Biochemist: The target is human C-X-C motif chemokine 13.

Target sequence: VLEVYYTSLRCRCVQESSVFIPRRFIDRIQILPRGNGCPRKEIIVWKKNKSIVCVDPQAEWIQRMMEVLRKRSSSTLPVPVFKRKIP

Starting binder: HHHHHYSDQEQKDIIEEMEEMFREMLREVRQAGSRSEKRRLVSRFLSILNHVFNQMSNPEVRRQFRRLIRRAERLRRRL

Folding the sequences together gives this model.
Amino acid sequence: VLEVYYTSLRCRCVQESSVFIPRRFIDRIQILPRGNGCPRKEIIVWKKNKSIVCVDPQAEWIQRMMEVLRKRSSSTLPVPVFKRKIP
Amino acid sequence: HHHHHYSDQEQKDIIEEMEEMFREMLREVRQAGSRSEKRRLVSRFLSILNHVFNQMSNPEVRRQFRRLIRRAERLRRRL
């Protein structure tokens, strides 16, 4: 009996960095929750200079930054969340 | 040489950001309800400070980091 098998992950990030990025360099932070073929949360930082960095979600600086941004600006700073929905 | 190297100006911007983060942390410490929470907040900030400090190469910026680290350590001892 032949079965269909899937071996690929559908994560956007190949590798993650813990290098600090100051808030003033950041245009937006994209949070991709677990799911859609990726077993891990992904945090993608879009810098004002147009570069994109995948940040290690366990980095304390990004966790702290997201906490502060949520608390201080419940609706004033864009934090785009890409949600994939099965039609 | 690595593509992740910060310019001198970027490092100056980074220490300014750390100082802002320190002021934000102070506000959270004032509002925290317990000594253990206050100590946790400062310890987390120190962890971030040390992580970022290790990425700095500019001598003046490194001196500023050391001063800020010492300020945070003194705060933790008082709590």

Structural biologist: All structures and binding changes here are computed predictions, not measurements.

Biochemist: Do the binder substitutions His5Leu, Ser7Thr, Glu17Val and Ser36Ala favour binding or disfavour it?

Structural biologist: They are predicted to disfavour it, so the starting binder remains the parent, our best design so far. In helix 1, Glu17 lies against target Phe20, Pro22 and Arg23, hydrogen-bonding to Arg23's backbone and pairing with Arg24. Valine touches target Pro22 and Arg24 but cannot make either polar bond. Leu5 reaches target Val19, while positions 7 and 36 make no lasting contact. No single substitution can be blamed.

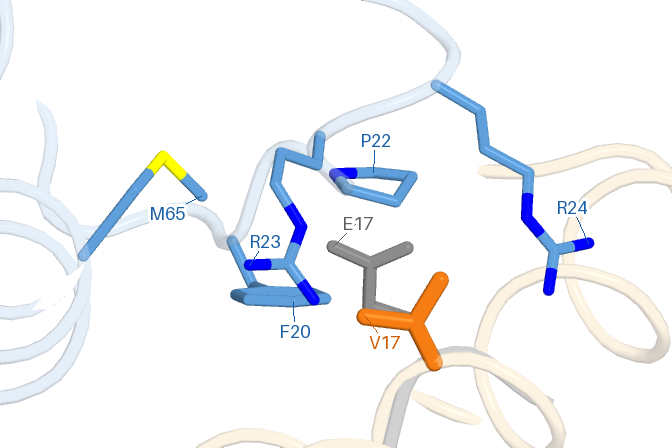
Glu17Val, with the old side chain gray, the new one orange, and target residues including Phe20, Pro22, Arg23 and Arg24 blue. These views use one predicted model apiece and draw its polar contacts as dashes; a bond that most other predictions lack is treated as absent in the text.

Biochemist: Do Glu17Ser and Arg44Ser hurt binding?

Structural biologist: Yes, predicted binding falls sharply, and the parent stays. Ser17 keeps only target Phe20. In helix 2, Ser44 gives up arginine's salt bridge to target Glu67 and merely grazes Glu60. Shortening side chains on both helices may remove too much support from this parent.

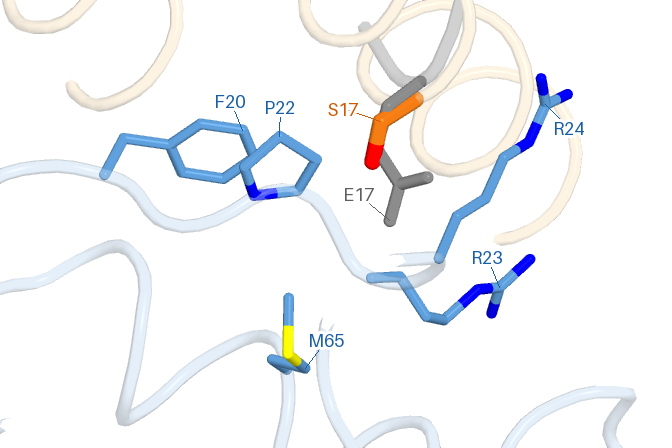
Glu17Ser beside target Phe20, Pro22, Arg23 and Arg24.

Biochemist: How does a variant with Arg44Glu, Ser47Asn and Gln55Phe compare with the parent?

Structural biologist: It is predicted to underperform and is dropped. All three sit in helix 2. Glu44 loses the bridge to target Glu67, whose charge it now shares, while Asn47 preserves a hydrogen bond to target Glu60. Phe55 still touches target Val19, but its ring cannot replace glutamine's hydrogen bond to the target's Phe20 backbone.

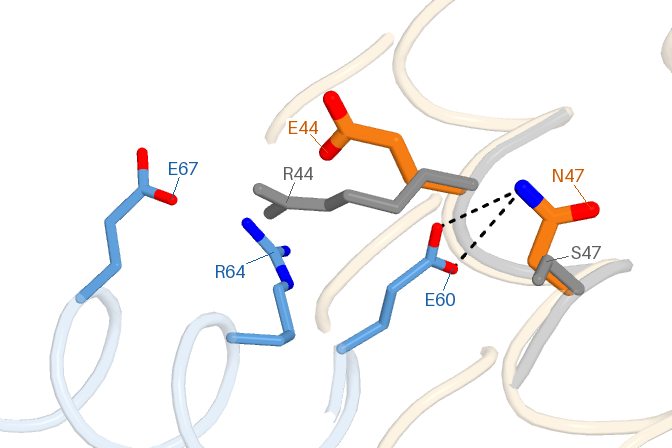
Arg44Glu and Ser47Asn beside target Glu60, Arg64 and Glu67.

Biochemist: Do Ile14Val, Ser47Arg and His51Phe favour binding or disfavour it?

Structural biologist: They favour it in the prediction, and this becomes the parent. Arg47 turns a hydrogen bond with target Glu60 into a salt bridge. One turn along, Phe51 gives up a hydrogen bond to the target's Ser18 backbone but rests against both Ser18 and Trp61. Val14 keeps target Phe20 and Pro22. Charge pairing and aromatic packing plausibly help, though neither is isolated.

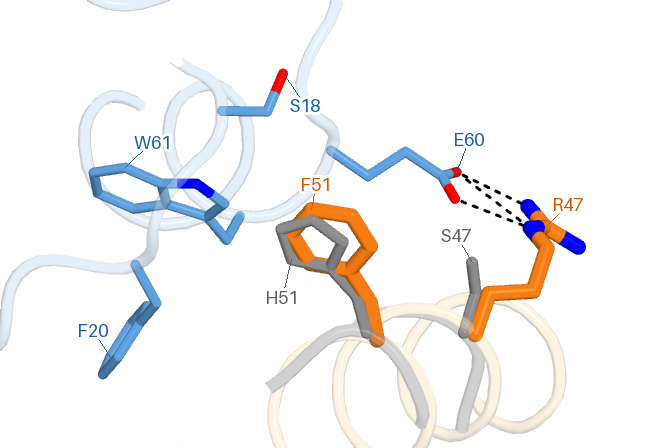
His51Phe and Ser47Arg beside target Ser18, Phe20, Glu60 and Trp61.

Biochemist: Do Asp13Glu, Glu17Ser, Arg44Ser and Arg77Asp hurt binding?

Structural biologist: Yes, modelled binding weakens, so none is kept. In helix 1, Glu13 adds a backbone hydrogen bond with target Arg24, but Ser17 loses its hold on target Arg23, and Ser44 loses target Glu67. The binder's Phe51 also slips off target Trp61. Position 77, in helix 3, has no steady contact.

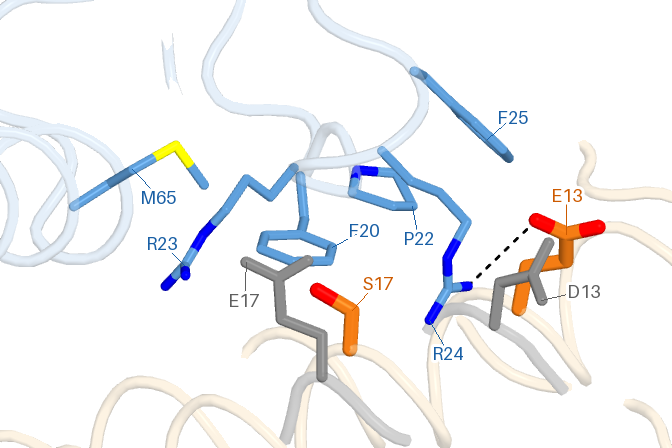
Glu17Ser and Asp13Glu beside target Phe20, Pro22, Arg23, Arg24 and Phe25.

Biochemist: How do Asp13Glu, Arg44Ser and Val61Ile fare against the parent?

Structural biologist: The variant is expected to underperform, and the parent stands. Glu13 touches target Arg24 and Phe25 without aspartate's salt bridge, and Ser44 again forfeits target Glu67. Position 61, in helix 3, makes no lasting contact, so the lost charge pairs are a plausible cause.

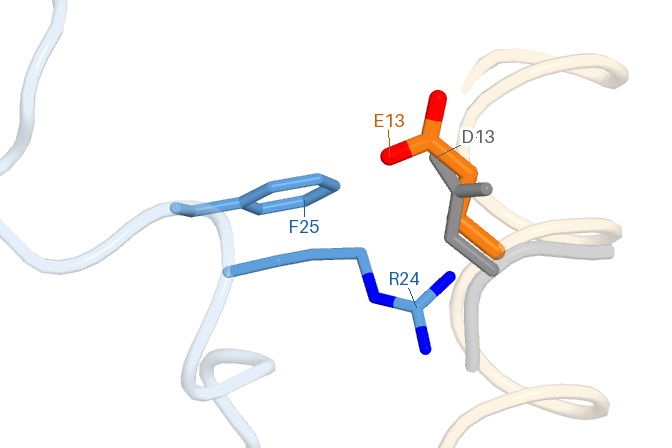
Asp13Glu beside target Arg24 and Phe25.

Biochemist: Do Glu17Ser, Arg44Ser, Phe53His and Arg77Asp favour binding or disfavour it?

Structural biologist: Neither, the prediction suggests, so the parent stays. The bridges from positions 17 and 44 to target Arg23 and Glu67 disappear, and positions 53 and 77 have no steady partner. Elsewhere, binder His2, Tyr6 and Glu20 pick up target Gln15, Val19 and Arg24, respectively. That may compensate, but the contacts don't fully explain why both serines are tolerated here.

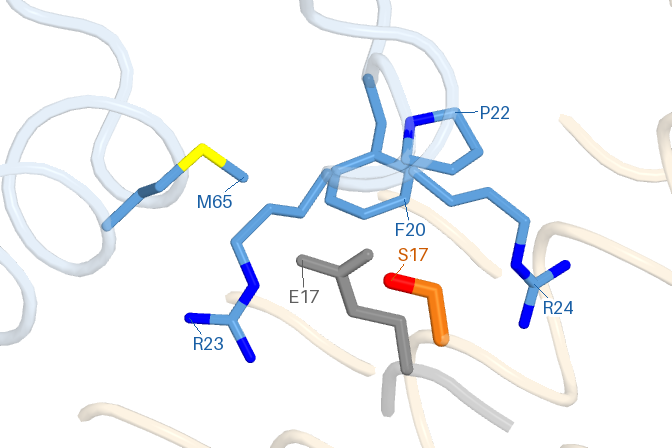
Glu17Ser near target Phe20, Pro22, Arg23 and Arg24.

Biochemist: Do Val14Met, Glu24Met and Val52Asp hurt binding?

Structural biologist: Yes, severely in the prediction, and they are discarded. No reliable bound arrangement emerges. In the parent, both valines touch target Phe20, and Glu24 in helix 1 pairs with target Arg23 and Arg72. Crowding that ring, burying a charge beside it or removing the bridges could each contribute.

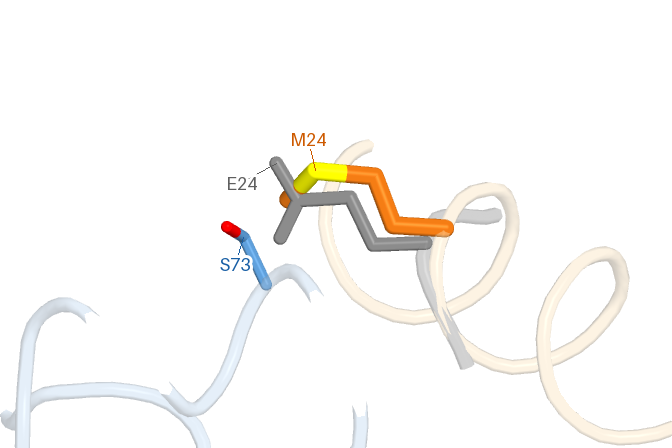
Glu24Met near target Ser73, with the old binder overlaid on the new pose.

Biochemist: How do Gln11Glu, Asp13Glu, Glu17Ser and Val61Ile fare against the parent?

Structural biologist: The variant is predicted to outperform it slightly and becomes the parent. Glu13 keeps the target Arg24 bridge and Phe25 contact while adding Pro22. Ser17 lets go of target Arg23 but stays against Phe20 and Pro22. Positions 11 and 61 make no steady contact. Unlike the earlier Ser17 variants, this one retains binder Arg44, which may matter.

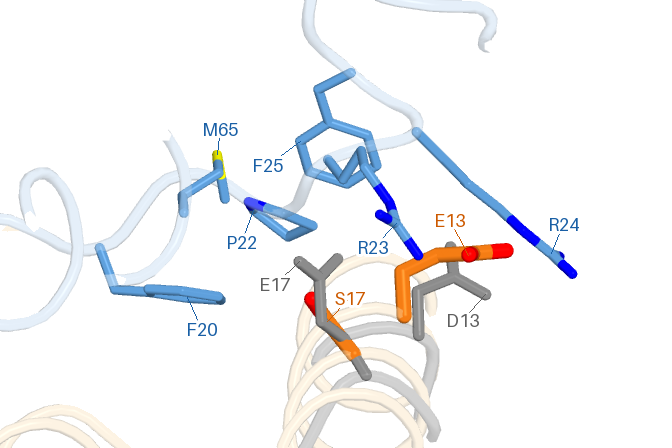
Glu17Ser and Asp13Glu near target Phe20, Pro22, Arg23, Arg24 and Phe25.

Biochemist: Do Glu13Gln and Met25Gln favour binding or disfavour it?

Structural biologist: They slightly favour predicted binding, and both carry forward. Gln13 keeps target Phe25 but loses Pro22 and the Arg24 bridge. Position 25, further along helix 1, only brushes target Arg64 either way. Binder Met21 shifts from target Arg64 to Phe20, a natural partner for methionine, but the contacts don't clearly explain the gain.

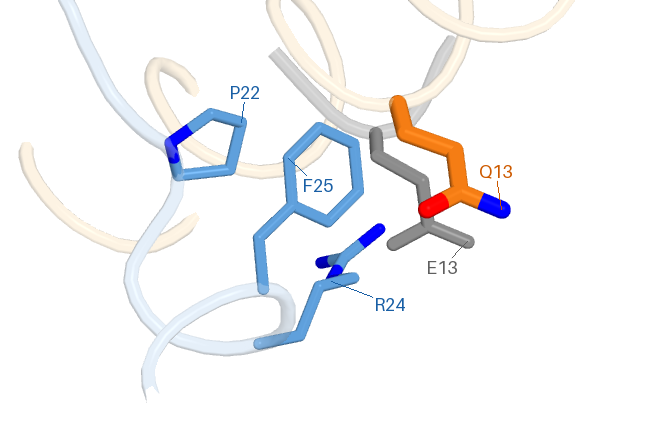
Glu13Gln beside target Pro22, Arg24 and Phe25.

Biochemist: Do His5Leu and Gln25Met hurt binding?

Structural biologist: No, predicted binding is essentially unchanged, and the parent stays. In the binder's opening loop, leucine lies against target Val19 as histidine does, and Met25 still only skims target Arg64. Extra hydrophobicity seems to buy little here.

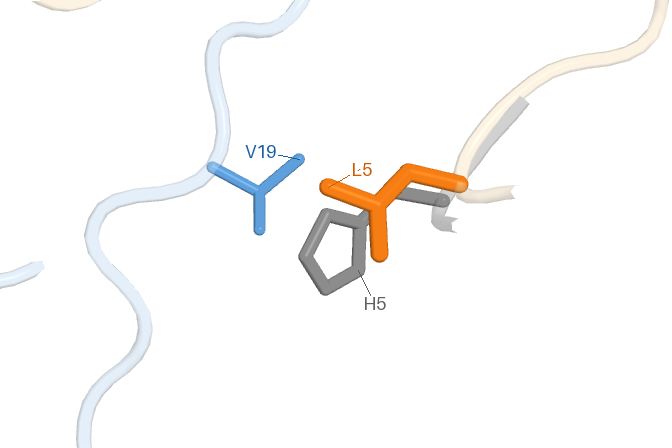
His5Leu beside target Val19.

Biochemist: How does a variant with Lys12Arg, Met18Leu and Phe51His compare?

Structural biologist: It is expected to match the parent and isn't adopted. In helix 1, position 12 has no steady partner, and Leu18 preserves the nonpolar contact with target Phe20. His51 trades target Trp61 for a hydrogen bond to the target's Ser18 backbone. The tie cautions against crediting Phe51 alone for the earlier gain.

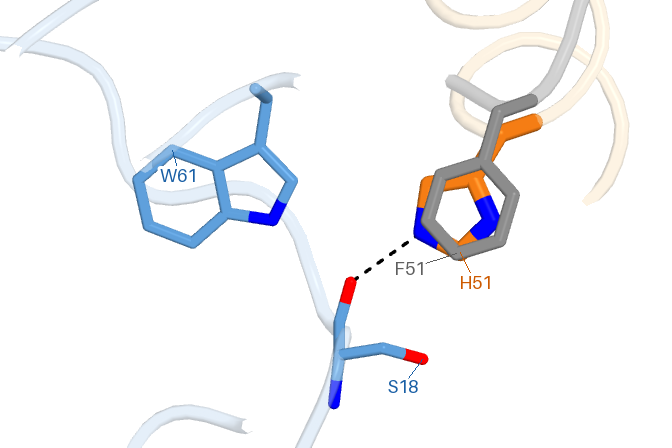
Phe51His beside target Ser18 and Trp61.

Biochemist: Do Glu20Asp and Met21Tyr favour binding or disfavour it?

Structural biologist: They disfavour it, as modelled, and are dropped. In helix 1, Asp20 maintains the bridge to target Arg24. Tyr21 leaves target Phe20 to lie against Arg64 and hydrogen-bond to Met65's backbone, while binder Ser17 and Glu28 lose target Pro22 and Lys71. The bulky ring may unsettle its neighbours.

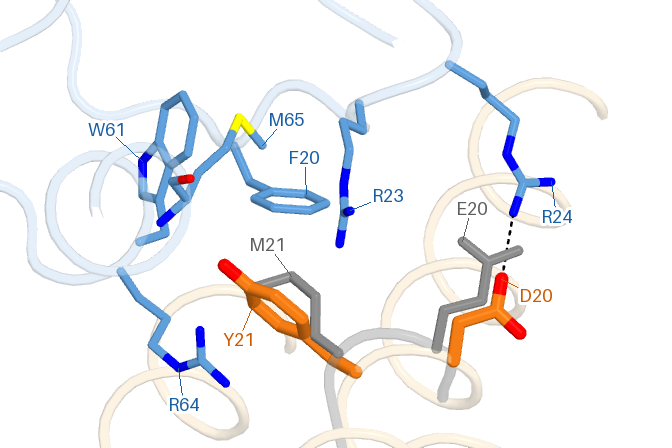
Met21Tyr and Glu20Asp beside target Phe20, Arg24, Arg64 and Met65.

Biochemist: Do Val14Met, Met21Tyr and Val52Met hurt binding?

Structural biologist: Yes, the predicted loss is large, so the parent stands. All three original residues touch target Phe20, and all three replacements are bigger. Overfilling the space around that ring is a reasonable inference, but the complex is too uncertain to assign new contacts.

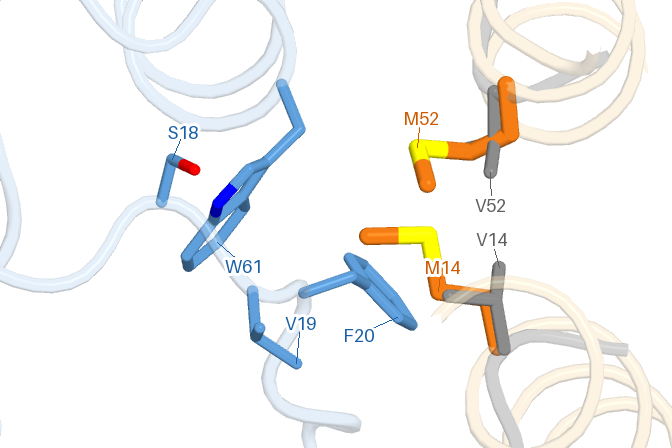
Val14Met and Val52Met near target Ser18, Val19, Phe20 and Trp61, with the old binder overlaid on the new pose.

Biochemist: How do Glu10Ile, Gln13Glu and Phe51Tyr fare against the parent?

Structural biologist: They are predicted to underperform and aren't kept. Ile10, in helix 1, retains target Phe25, Glu13 regains the target Arg24 bridge, and Tyr51 adds a hydrogen bond to the target's Ser18 backbone. However, binder Glu16 and Glu20 lose their bridges to target Arg24, and binder Met21 leaves target Phe20. Those losses may outweigh the local gains.

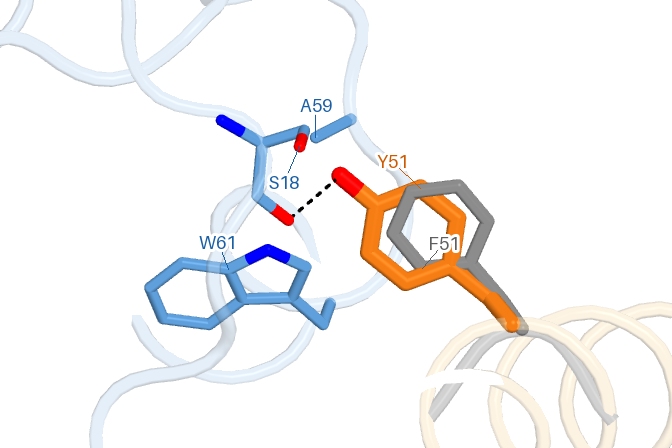
Phe51Tyr beside target Ser18, Ala59 and Trp61.

Biochemist: Do Met21Val and Gln25Trp favour binding or disfavour it?

Structural biologist: They disfavour computed binding, and the parent stays. Trp25 settles against target Arg64, but the short Val21 no longer reaches target Phe20, which binder Ser17 also loses. As in the Glu20Asp and Met21Tyr step, added contact with target Arg64 apparently fails to repay losses elsewhere.

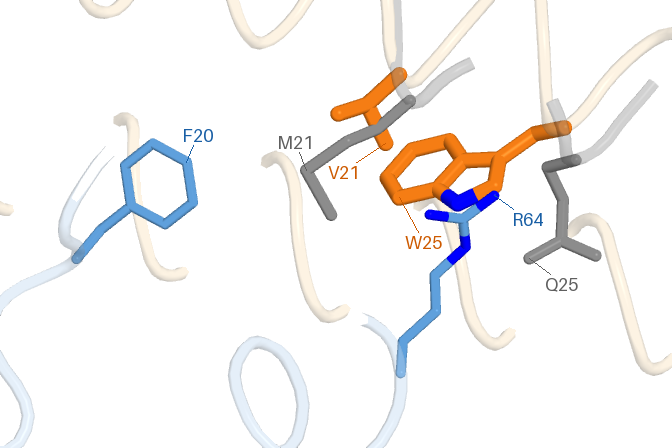
Met21Val and Gln25Trp beside target Phe20 and Arg64.

Biochemist: Do His5Leu, Gln13Met, Gln25Met and Phe51His hurt binding?

Structural biologist: No, modelled binding is about the same, and none carries forward. Met13 lies along target Arg24 as well as Phe25, while His51 again exchanges target Trp61 for the Ser18 backbone bond. Leu5 keeps target Val19, and Met25 scarcely reaches target Arg64. Gains and losses may cancel.

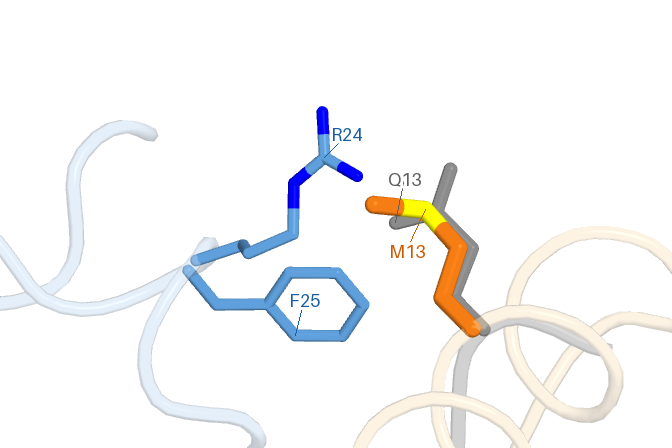
Gln13Met beside target Arg24 and Phe25.

Biochemist: How do just Gln13Met and Gln25Met compare with the parent?

Structural biologist: They are expected to match it, so it stays. Met13 again adds target Arg24, and Met25 remains at the fringe of target Arg64. Since the previous step also ties, its additional His5Leu and Phe51His appear roughly neutral as a pair.

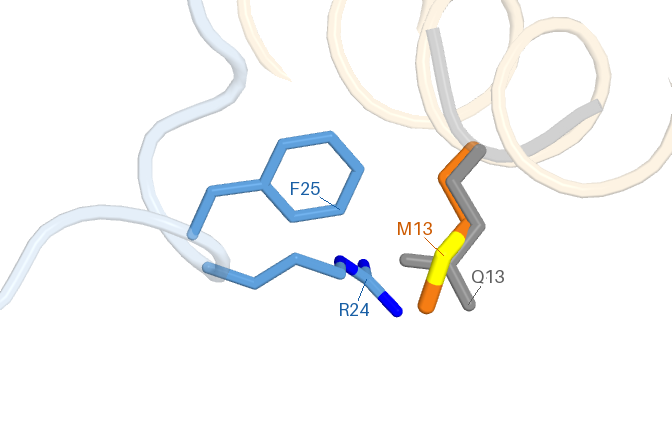
Gln13Met near target Arg24 and Phe25.

Biochemist: Do Tyr6His, Glu16Tyr, Ile48Val and Gln55Ile favour binding or disfavour it?

Structural biologist: They strongly disfavour predicted binding and are rejected, with no trustworthy placement of the binder. In the parent, loop residue Tyr6 and helix 2's Gln55 hydrogen-bond to the target's Phe20 backbone. Glu16 pairs with target Arg24, and Ile48 nestles against target Glu60, Trp61 and Arg64. The substitutions put all these contacts at risk together, so their individual costs are unknown.

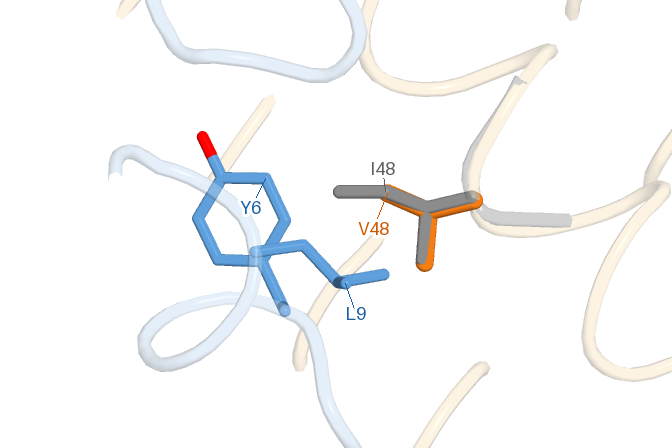
Ile48Val near target Tyr6 and Leu9, with the old binder overlaid on the new pose.

Biochemist: Which design is best overall?

Structural biologist: The one from the Glu13Gln and Met25Gln step. Relative to the start, it carries Gln11Glu, Asp13Gln, Ile14Val, Glu17Ser, Met25Gln, Ser47Arg, His51Phe and Val61Ile. Its predicted binding is far better, and its interface is confidently modelled.

Final binder: HHHHHYSDQEEKQVIESMEEMFREQLREVRQAGSRSEKRRLVSRFLRILNFVFNQMSNPEIRRQFRRLIRRAERLRRRL

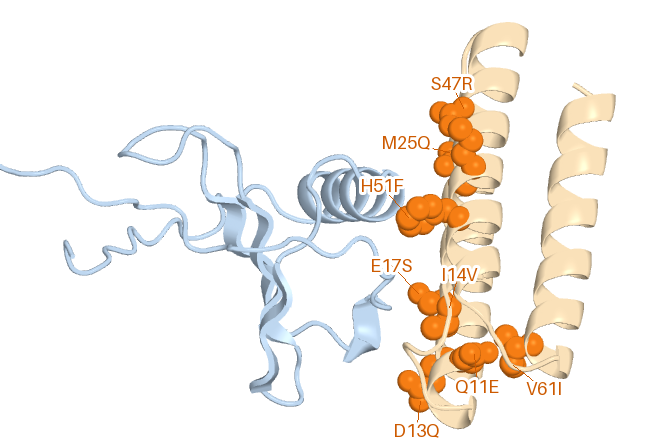
The final complex, with the target pale blue, the binder pale orange and side chains that differ from the start as orange spheres.

Biochemist: What does this target want from a binder?

Structural biologist: The predictions favour a snug, mostly nonpolar surround for target Phe20, built from binder Val14, Ser17, Met18, Met21 and Val52, with leucine tolerated at 18. Beside it, they favour side chains that hydrogen-bond to the target loop's backbone, as binder Tyr6 and Gln55 do, and hydrophobic packing against target Trp61 from Ile48 and Phe51, though histidine also serves at 51.

Around that core, they favour complementary charges: binder Glu16 and Glu20 facing target Arg24, binder Glu24 and Glu28 facing target Arg72, Arg64 and Lys71, and binder Arg44 and Arg47 facing target Glu67 and Glu60. Binder positions 5, 13 and 25 are more permissive.

Because the substitutions come in groups, the warnings are inferences. The predictions argue against replacing binder Arg44 or Met21, changing the backbone-bonding residues together, and especially forcing extra bulk or a buried charge against target Phe20.